# A minibinder for a pentapeptide repeat protein

Our target was a pentapeptide repeat-containing protein from a Nitrospinota bacterium. The site lay in its C-terminal loops, which mix hydrophobic and acidic residues.

Here is the target: MNMTREKLEQLIEEAAQKGEPLSLEGEDLSWADLSGCDLTDANLRGASLVRANLSGADLSGADLREADFRNADLEGAVLRDALLSDADVAGASFREADLVGADMEGVNFDEAIVEDAQFL

And here is the starting binder, a helical design of 65 residues: MLEKLQALMARMNHEQLKAFIPVYTRLKKKYGEIARREGGEITPEIMAAFQEELAGEMEEILRNN

Folding the sequences together gives this model.
């Protein structure tokens, strides 16, 4: 884990104050606690989110292309209109997540949990 | 038609949802290519065709347990 919850909240607040989307492109966020965070429109392209806790996070419109979500917890997360192309979701849980409008091209959900997830 | 699609999805168990995802992705790509070829807009006719084909595929998924 390379990112504390306090540092993350500071970065989110700073981006909001500047009126700019938060960028964490390529960052190592493995094992991070991102639960409930407002990550709308954030750039997480290519980030490592291995075993991260994203439960209840708002990832609406986020750029998650090529992100590594192996074994991450996205239960109840909002991913409306998110870009998930080529993300690795093996072992991740999308239980009750909202994926309406998400771009899922190249994503293999065979080893993910998708129970009660919404796609329509 | 959207309400019908939502009702069909609500009947799916975990394994059926996993089967649904690649069908949905493939059909979105197919009808996106059709729209691009025919002027770049998703017309009501293209949307209706997409939704009709998706409903048929979802009904097939539900029949296969």
């Amino acid at each position: 884990m390379n990112m504390t919850r306090e540092k993350l909240e500071q970065l989110i607040e700073e981006a909001a104050q500047k009126g700019e989307p938060l960028s964490l492109e390529g960052e190592d966020l493995s094992w991070a606690d991102l639960s409930g965070c407002d990550l709308t429109d954030a750039n997480l392209r290519g980030a490592s989110l291995v075993r991260a806790n994203l439960s209840g996070a708002d990832l609406s419109g986020a750029d998650l292309r090529e992100a590594d979500f192996r074994n991450a917890d996205l239960e109840g997360a909002v991913l409306r209109d998110a870009l998930l192309s080529d993300a690795d979701v093996a072992g991740a849980s999308f239980r009750e997540a909202d994926l309406v409008g998400a771009d899922m091209e190249g994503v293999n959900f065979d080893e993910a949990i998708v129970e009660d997830a919404q796609f329509l | 038609m959207l309400e019908k699609l939502q009702a069909l999805m609500a009947r799916m168990n975990h394994e059926q949802l996993k089967a649904f995802i690649p069908v949905y992705t493939r059909l979105k790509k197919k009808y996106g290519e059709i729209a691009r070829r025919e002027g770049g807009e998703i017309t009501p006719e293209i949307m209706a065709a997409f939704q009709e084909e998706l409903a048929g595929e979802m009904e097939e998924i539900l029949r296969n347990n």

As we go, residues numbered above 100 belong to the target, and all others to the binder. Every structure and change in binding here was predicted by computation rather than observed.

## H14N

We began on helix 2, where His14 lay against the target's Ile113, Val114 and Glu115 and hydrogen-bonded to the Glu115 backbone. Incorporating H14N was predicted to boost affinity. Asparagine lost the Ile113 contact but bonded to the backbones of both Val114 and Glu115, so its compact amide probably suited this loop. This mutant became the running best.

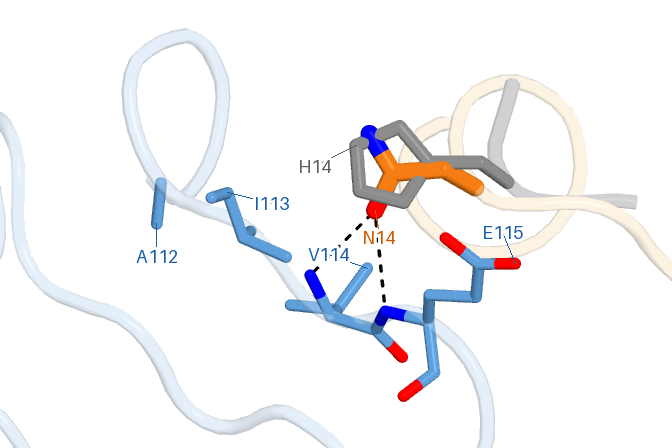
H14N beside target residues Ala112 to Glu115, with the old side chain gray, the new one orange and the target's residues blue. Here and below, any dashes link polar atoms that lie close in one sampled model; the description keeps to bonds found in a majority of the models.

## L54I

Leu54, on helix 3, only grazed the target's Leu120. The predicted consequence of L54I for binding was a loss. Isoleucine grazed Leu120 too, but contacts shifted elsewhere, with Phe20 leaving Phe119. Branching nearer the backbone may have disturbed how the helices packed.

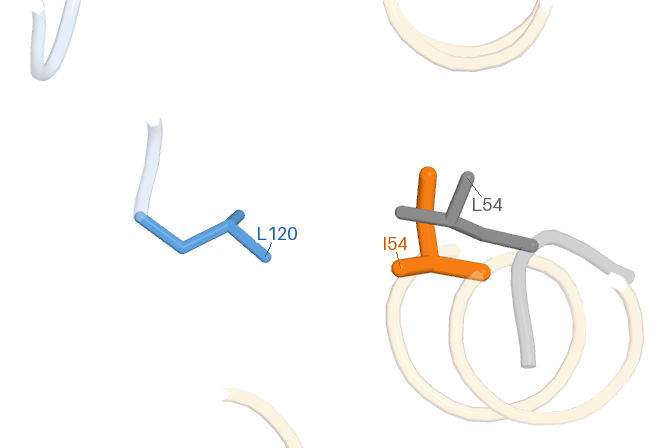
L54I near the target's Leu120.

## L5V

On helix 1, Leu5 also brushed Leu120. Modelled with the target, the L5V mutant seemed a weaker binder. Valine actually made fuller contact with Leu120, so the contacts did not explain the result.

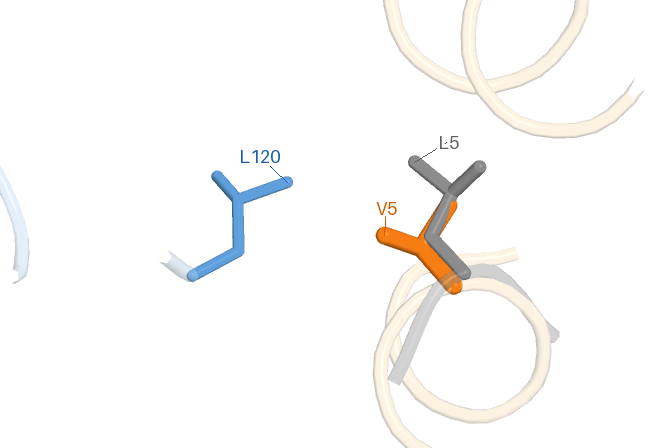
L5V near the target's Leu120.

## L54F

Back at Leu54, on the fringe of Leu120, came an aromatic ring. When L54F was introduced, the predicted complex was far weaker. No reliable binding arrangement emerged, perhaps because the ring crowded the binder's own helices.

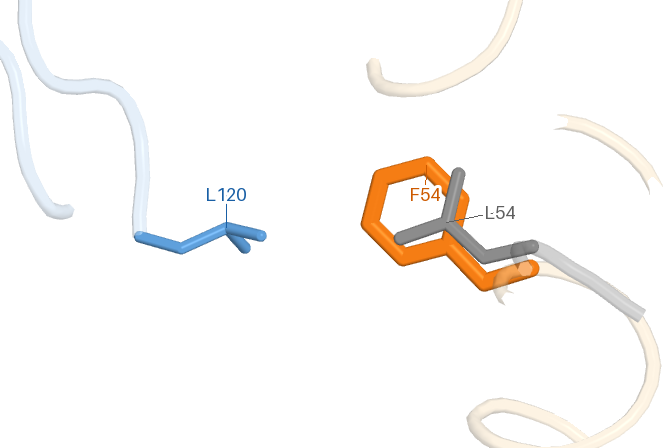
L54F with the target's Leu120.

## M9H + T25V

Met9, on helix 1, rested against Gln118, Phe119 and Leu120, while Thr25, on helix 2, touched Glu105. Incorporating M9H + T25V raised the predicted affinity. His9 kept methionine's partners and added a hydrogen bond to the Phe119 backbone, and Val25 reached hydrophobic Met104 as well as Glu105. Either substitution could have helped, and both joined H14N in the running best.

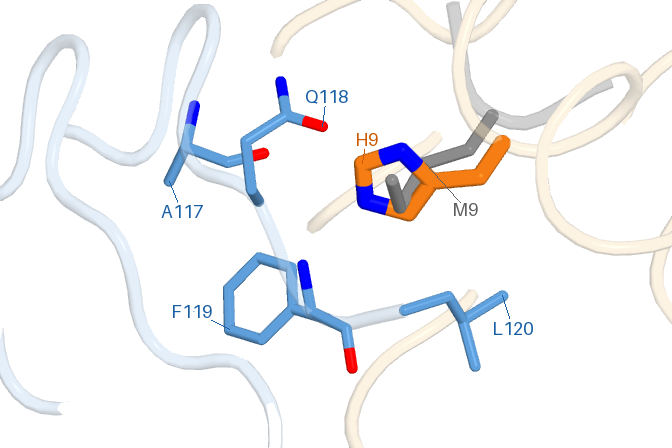
M9H beside target residues Ala117 to Leu120.

## F20L

Now consider Phe20, on helix 2, which sat against Phe119 and Leu120. For F20L, the computed effect on binding was a large loss. Leucine held no lasting contact with the target, and Gln6 lost Leu120. The smaller side chain probably could not span the gap.

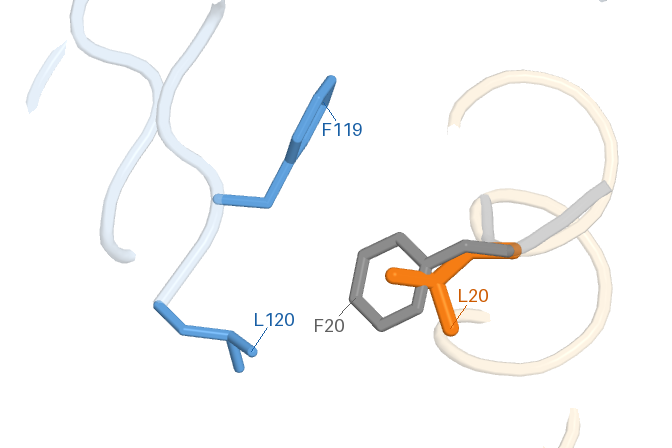
F20L with the target's Phe119 and Leu120.

## H9D

His9 touched Gln118, Phe119 and Leu120 and bonded to the Phe119 backbone. The H9D mutant, modelled in complex, appeared to bind more weakly. Aspartate bonded to the backbones of Phe119 and Leu120, yet packed against Leu120 alone. Lost packing, or added negative charge near an acidic site, may have outweighed the extra bond.

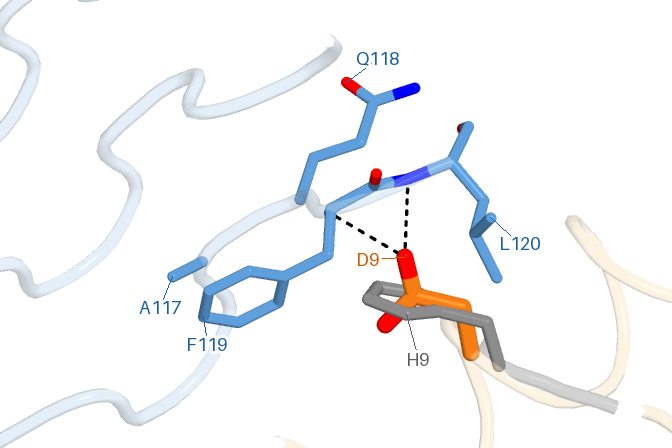
H9D beside target residues Ala117 to Leu120.

## Q6V

Gln6, on helix 1, leaned on Leu120. When Q6V was introduced, predicted binding was about the same. Valine had no consistent target partner, while Ile21 picked up Val114. The Gln6 contact was perhaps dispensable, but the running best stayed as it was.

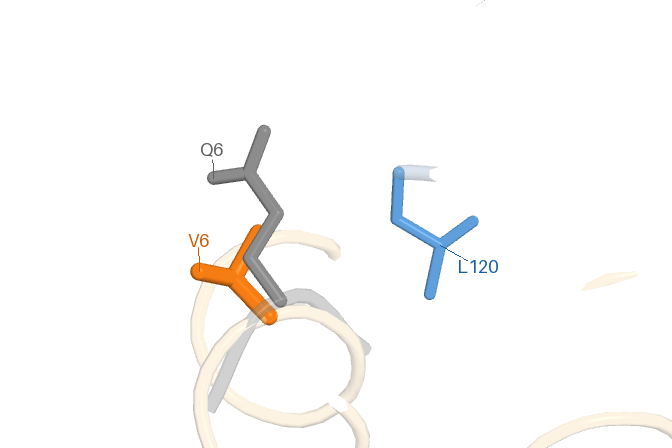
Q6V near the target's Leu120.

## L17Q

Leu17, on helix 2, nestled against Val114 and Phe119. Incorporating L17Q was predicted to reduce affinity sharply. Glutamine kept both partners and bonded to the Val114 and Ala117 backbones, but His9 lost its bond to Phe119. Burying a polar amide among hydrophobic groups probably cost more than the new bonds returned.

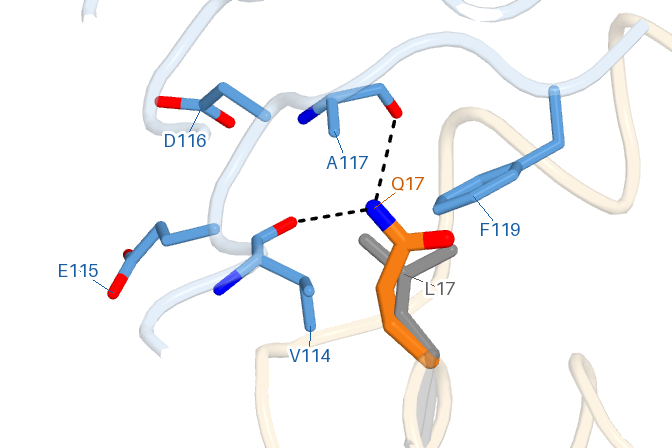
L17Q among target residues including Val114, Ala117 and Phe119.

## K29R

Further along helix 2, Lys29 formed a salt bridge with Glu105. K29R made essentially no difference to computed binding. Arginine, also positively charged, preserved the bridge, which plausibly explained the tie. The running best kept lysine.

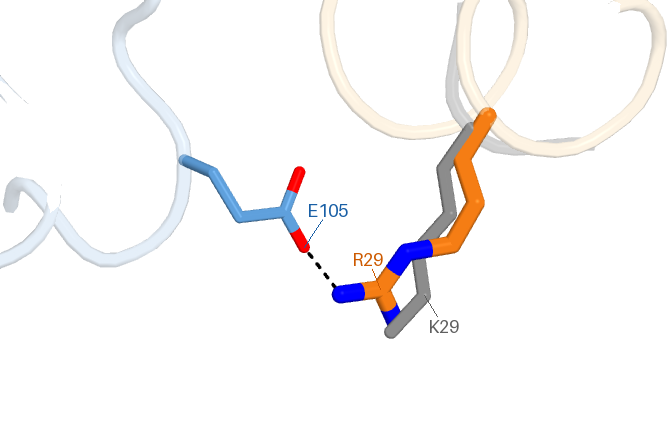
K29R with the target's Glu105.

## K28W + L54W

Lys28, on helix 2, scarcely reached Ala102, and Leu54 skimmed Leu120. Modelled with the target, K28W + L54W seemed a far weaker binder. It could not be placed with confidence. Two bulky rings may have disrupted packing, though we could not apportion the blame.

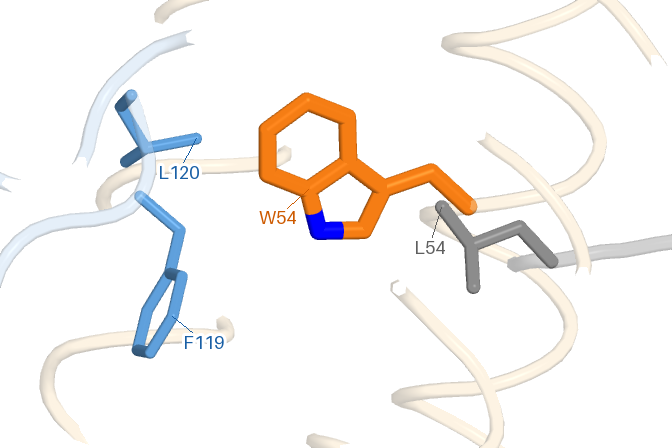
L54W with the target's Phe119 and Leu120.

## F20Y

This substitution added a hydroxyl to Phe20, the ring against Phe119 and Leu120. With F20Y in place, the modelled complex was far weaker. Tyrosine retained both partners, although Tyr24 lost Leu120. The hydroxyl may have fitted poorly in a snug, nonpolar space.

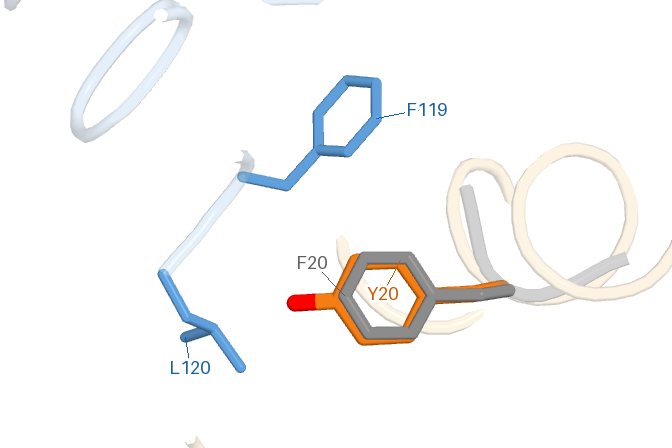
F20Y with the target's Phe119 and Leu120.

## K28Y

Lys28, with its glancing contact to Ala102, next changed alone. Incorporating K28Y greatly reduced predicted affinity. Tyrosine found no stable target contact, which hardly explained so large a drop. Losing a positive charge near an acidic target was one possible cause.

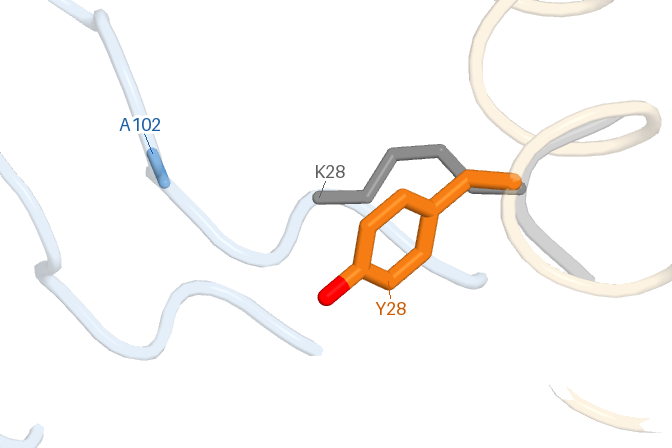
K28Y near the target's Ala102.

## Y24L

Tyr24, on helix 2, lay against Met104 and Leu120. The predicted consequence of Y24L for binding was a gain, and it joined the running best. Leucine only brushed Met104, Phe119 and Leu120, so the contacts offered no clear reason. Perhaps a smaller side chain let its neighbours settle better.

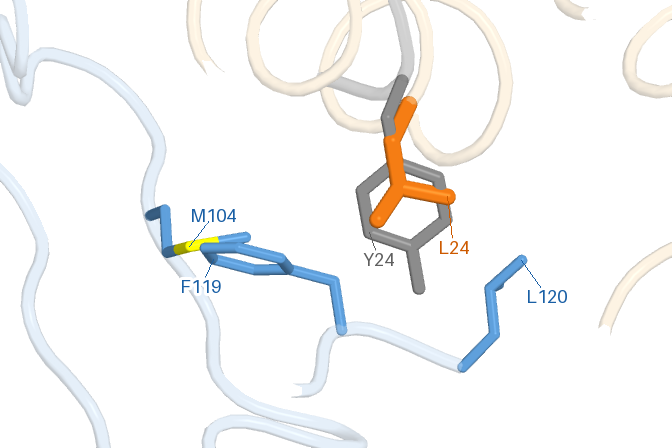
Y24L with the target's Met104, Phe119 and Leu120.

## K29L

What about replacing Lys29, the salt-bridge partner of Glu105, with something uncharged? In the model, the K29L mutant seemed about as good a binder. Leucine rested against Glu105 without a bridge, suggesting that the charge pair added little. Lysine stayed in the running best.

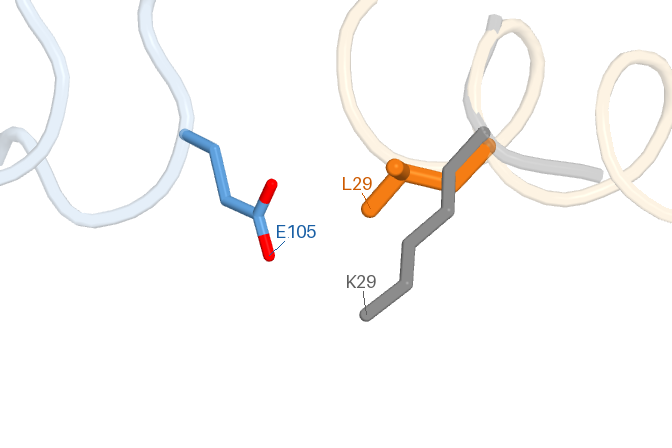
K29L with the target's Glu105.

## F20R + L54F

Phe20 contacted Phe119 and Leu120, while Leu54 just reached the latter. When F20R + L54F was introduced, the predicted complex was far weaker, with no dependable binding geometry. A charge probably suited this hydrophobic patch poorly, but L54F had already been damaging alone, so arginine's share remained unclear.

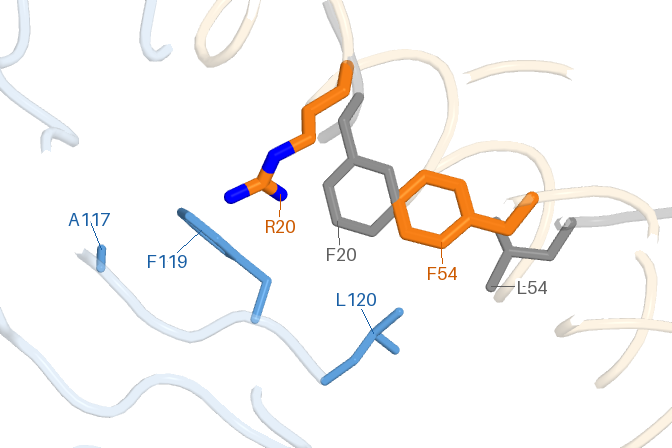
F20R + L54F with the target's Ala117, Phe119 and Leu120.

## H9I + F20W

His9 and Phe20 shared Phe119 and Leu120, with His9 also touching Gln118 and bonding to the Phe119 backbone. Incorporating H9I + F20W was predicted to cut affinity steeply. Tryptophan kept both partners, but Ile9 touched only Leu120 and made no hydrogen bond. Asn14, Leu17 and Met58 also lost contacts while Leu5 and Ile21 gained them, suggesting a shift that either substitution could have caused.

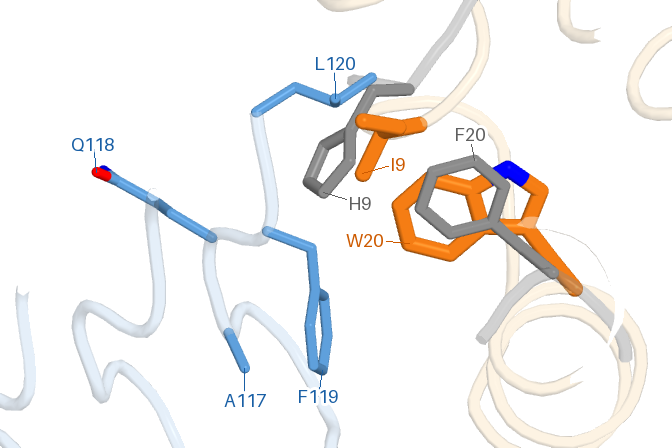
H9I + F20W beside target residues Ala117 to Leu120.

## K18F

Lys18, on helix 2, bonded to the Asp110 and Ala112 backbones and lay against Asp110 and Val114. For K18F, the computed effect on binding was a large loss. Phenylalanine preserved the packing but neither bond. Asn14 also lost its backbone bonds, and Ile21 lost Met104, so lysine probably helped hold this loop in register.

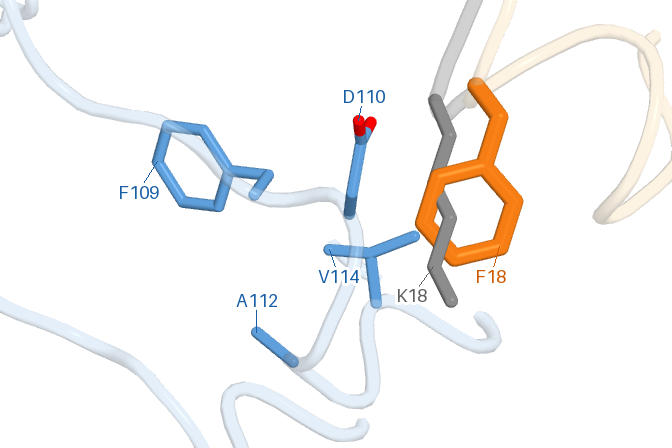
K18F with the target's Phe109, Asp110, Ala112 and Val114.

## F20P + L54T

Here again were Phe20, against Phe119 and Leu120, and Leu54, at the edge of Leu120. Modelled in complex, F20P + L54T appeared to bind far more weakly, and its placement was uncertain. Proline probably strained helix 2 besides removing the ring, though threonine may also have contributed.

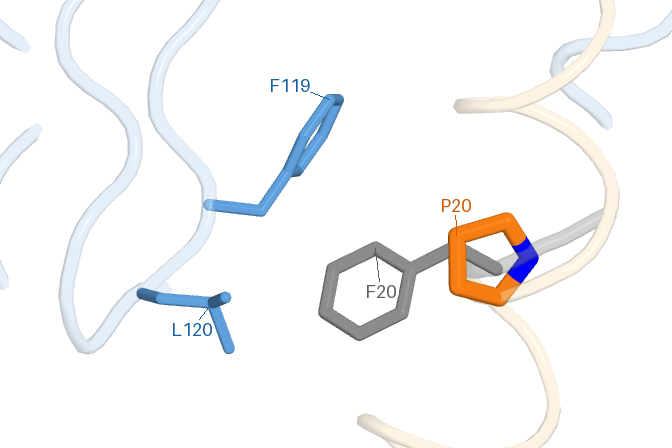
F20P with the target's Phe119 and Leu120.

## What this target wants from a binder

The best design overall carried M9H + H14N + Y24L + T25V. It had a confidently modelled interface and was predicted to bind far better than the start.

Here is its sequence: MLEKLQALHARMNNEQLKAFIPVLVRLKKKYGEIARREGGEITPEIMAAFQEELAGEMEEILRNN

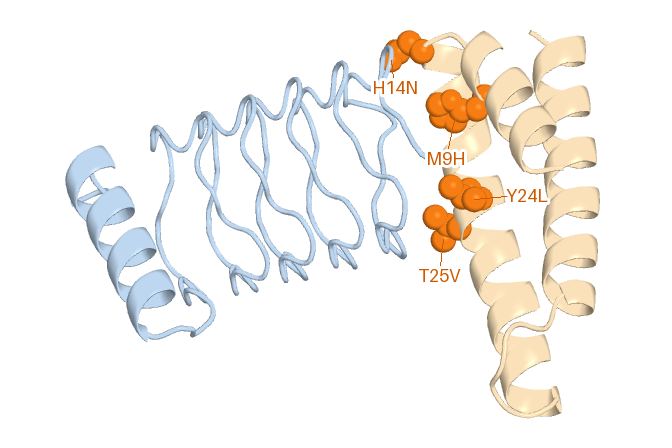
The final complex, with the target pale blue, the binder pale orange and the side chains that differ from the start as orange spheres.

So what did the predictions favor? First came a hydrophobic centre: Leu17 against the target's Val114 and Phe119, Phe20 against Phe119 and Leu120, and Ile21 against Met104, Phe109 and Phe119. Val25 and Met58 extended that surface, and leucine was preferred to tyrosine at position 24.

Second, they favored polar side chains that reached the target's loop backbone: Asn14 to Val114 and Glu115, Lys18 to Asp110 and Ala112, and His9 to Phe119. Positions 6 and 29 tolerated the substitutions tried, even at the cost of a salt bridge.

Finally, the predictions argued against aspartate at position 9, glutamine at 17, aromatic rings at 18 or 28, and every tested mutant that replaced Phe20. They also favored keeping Leu5 and Leu54, a reminder that a residue with little target contact is not necessarily free to change.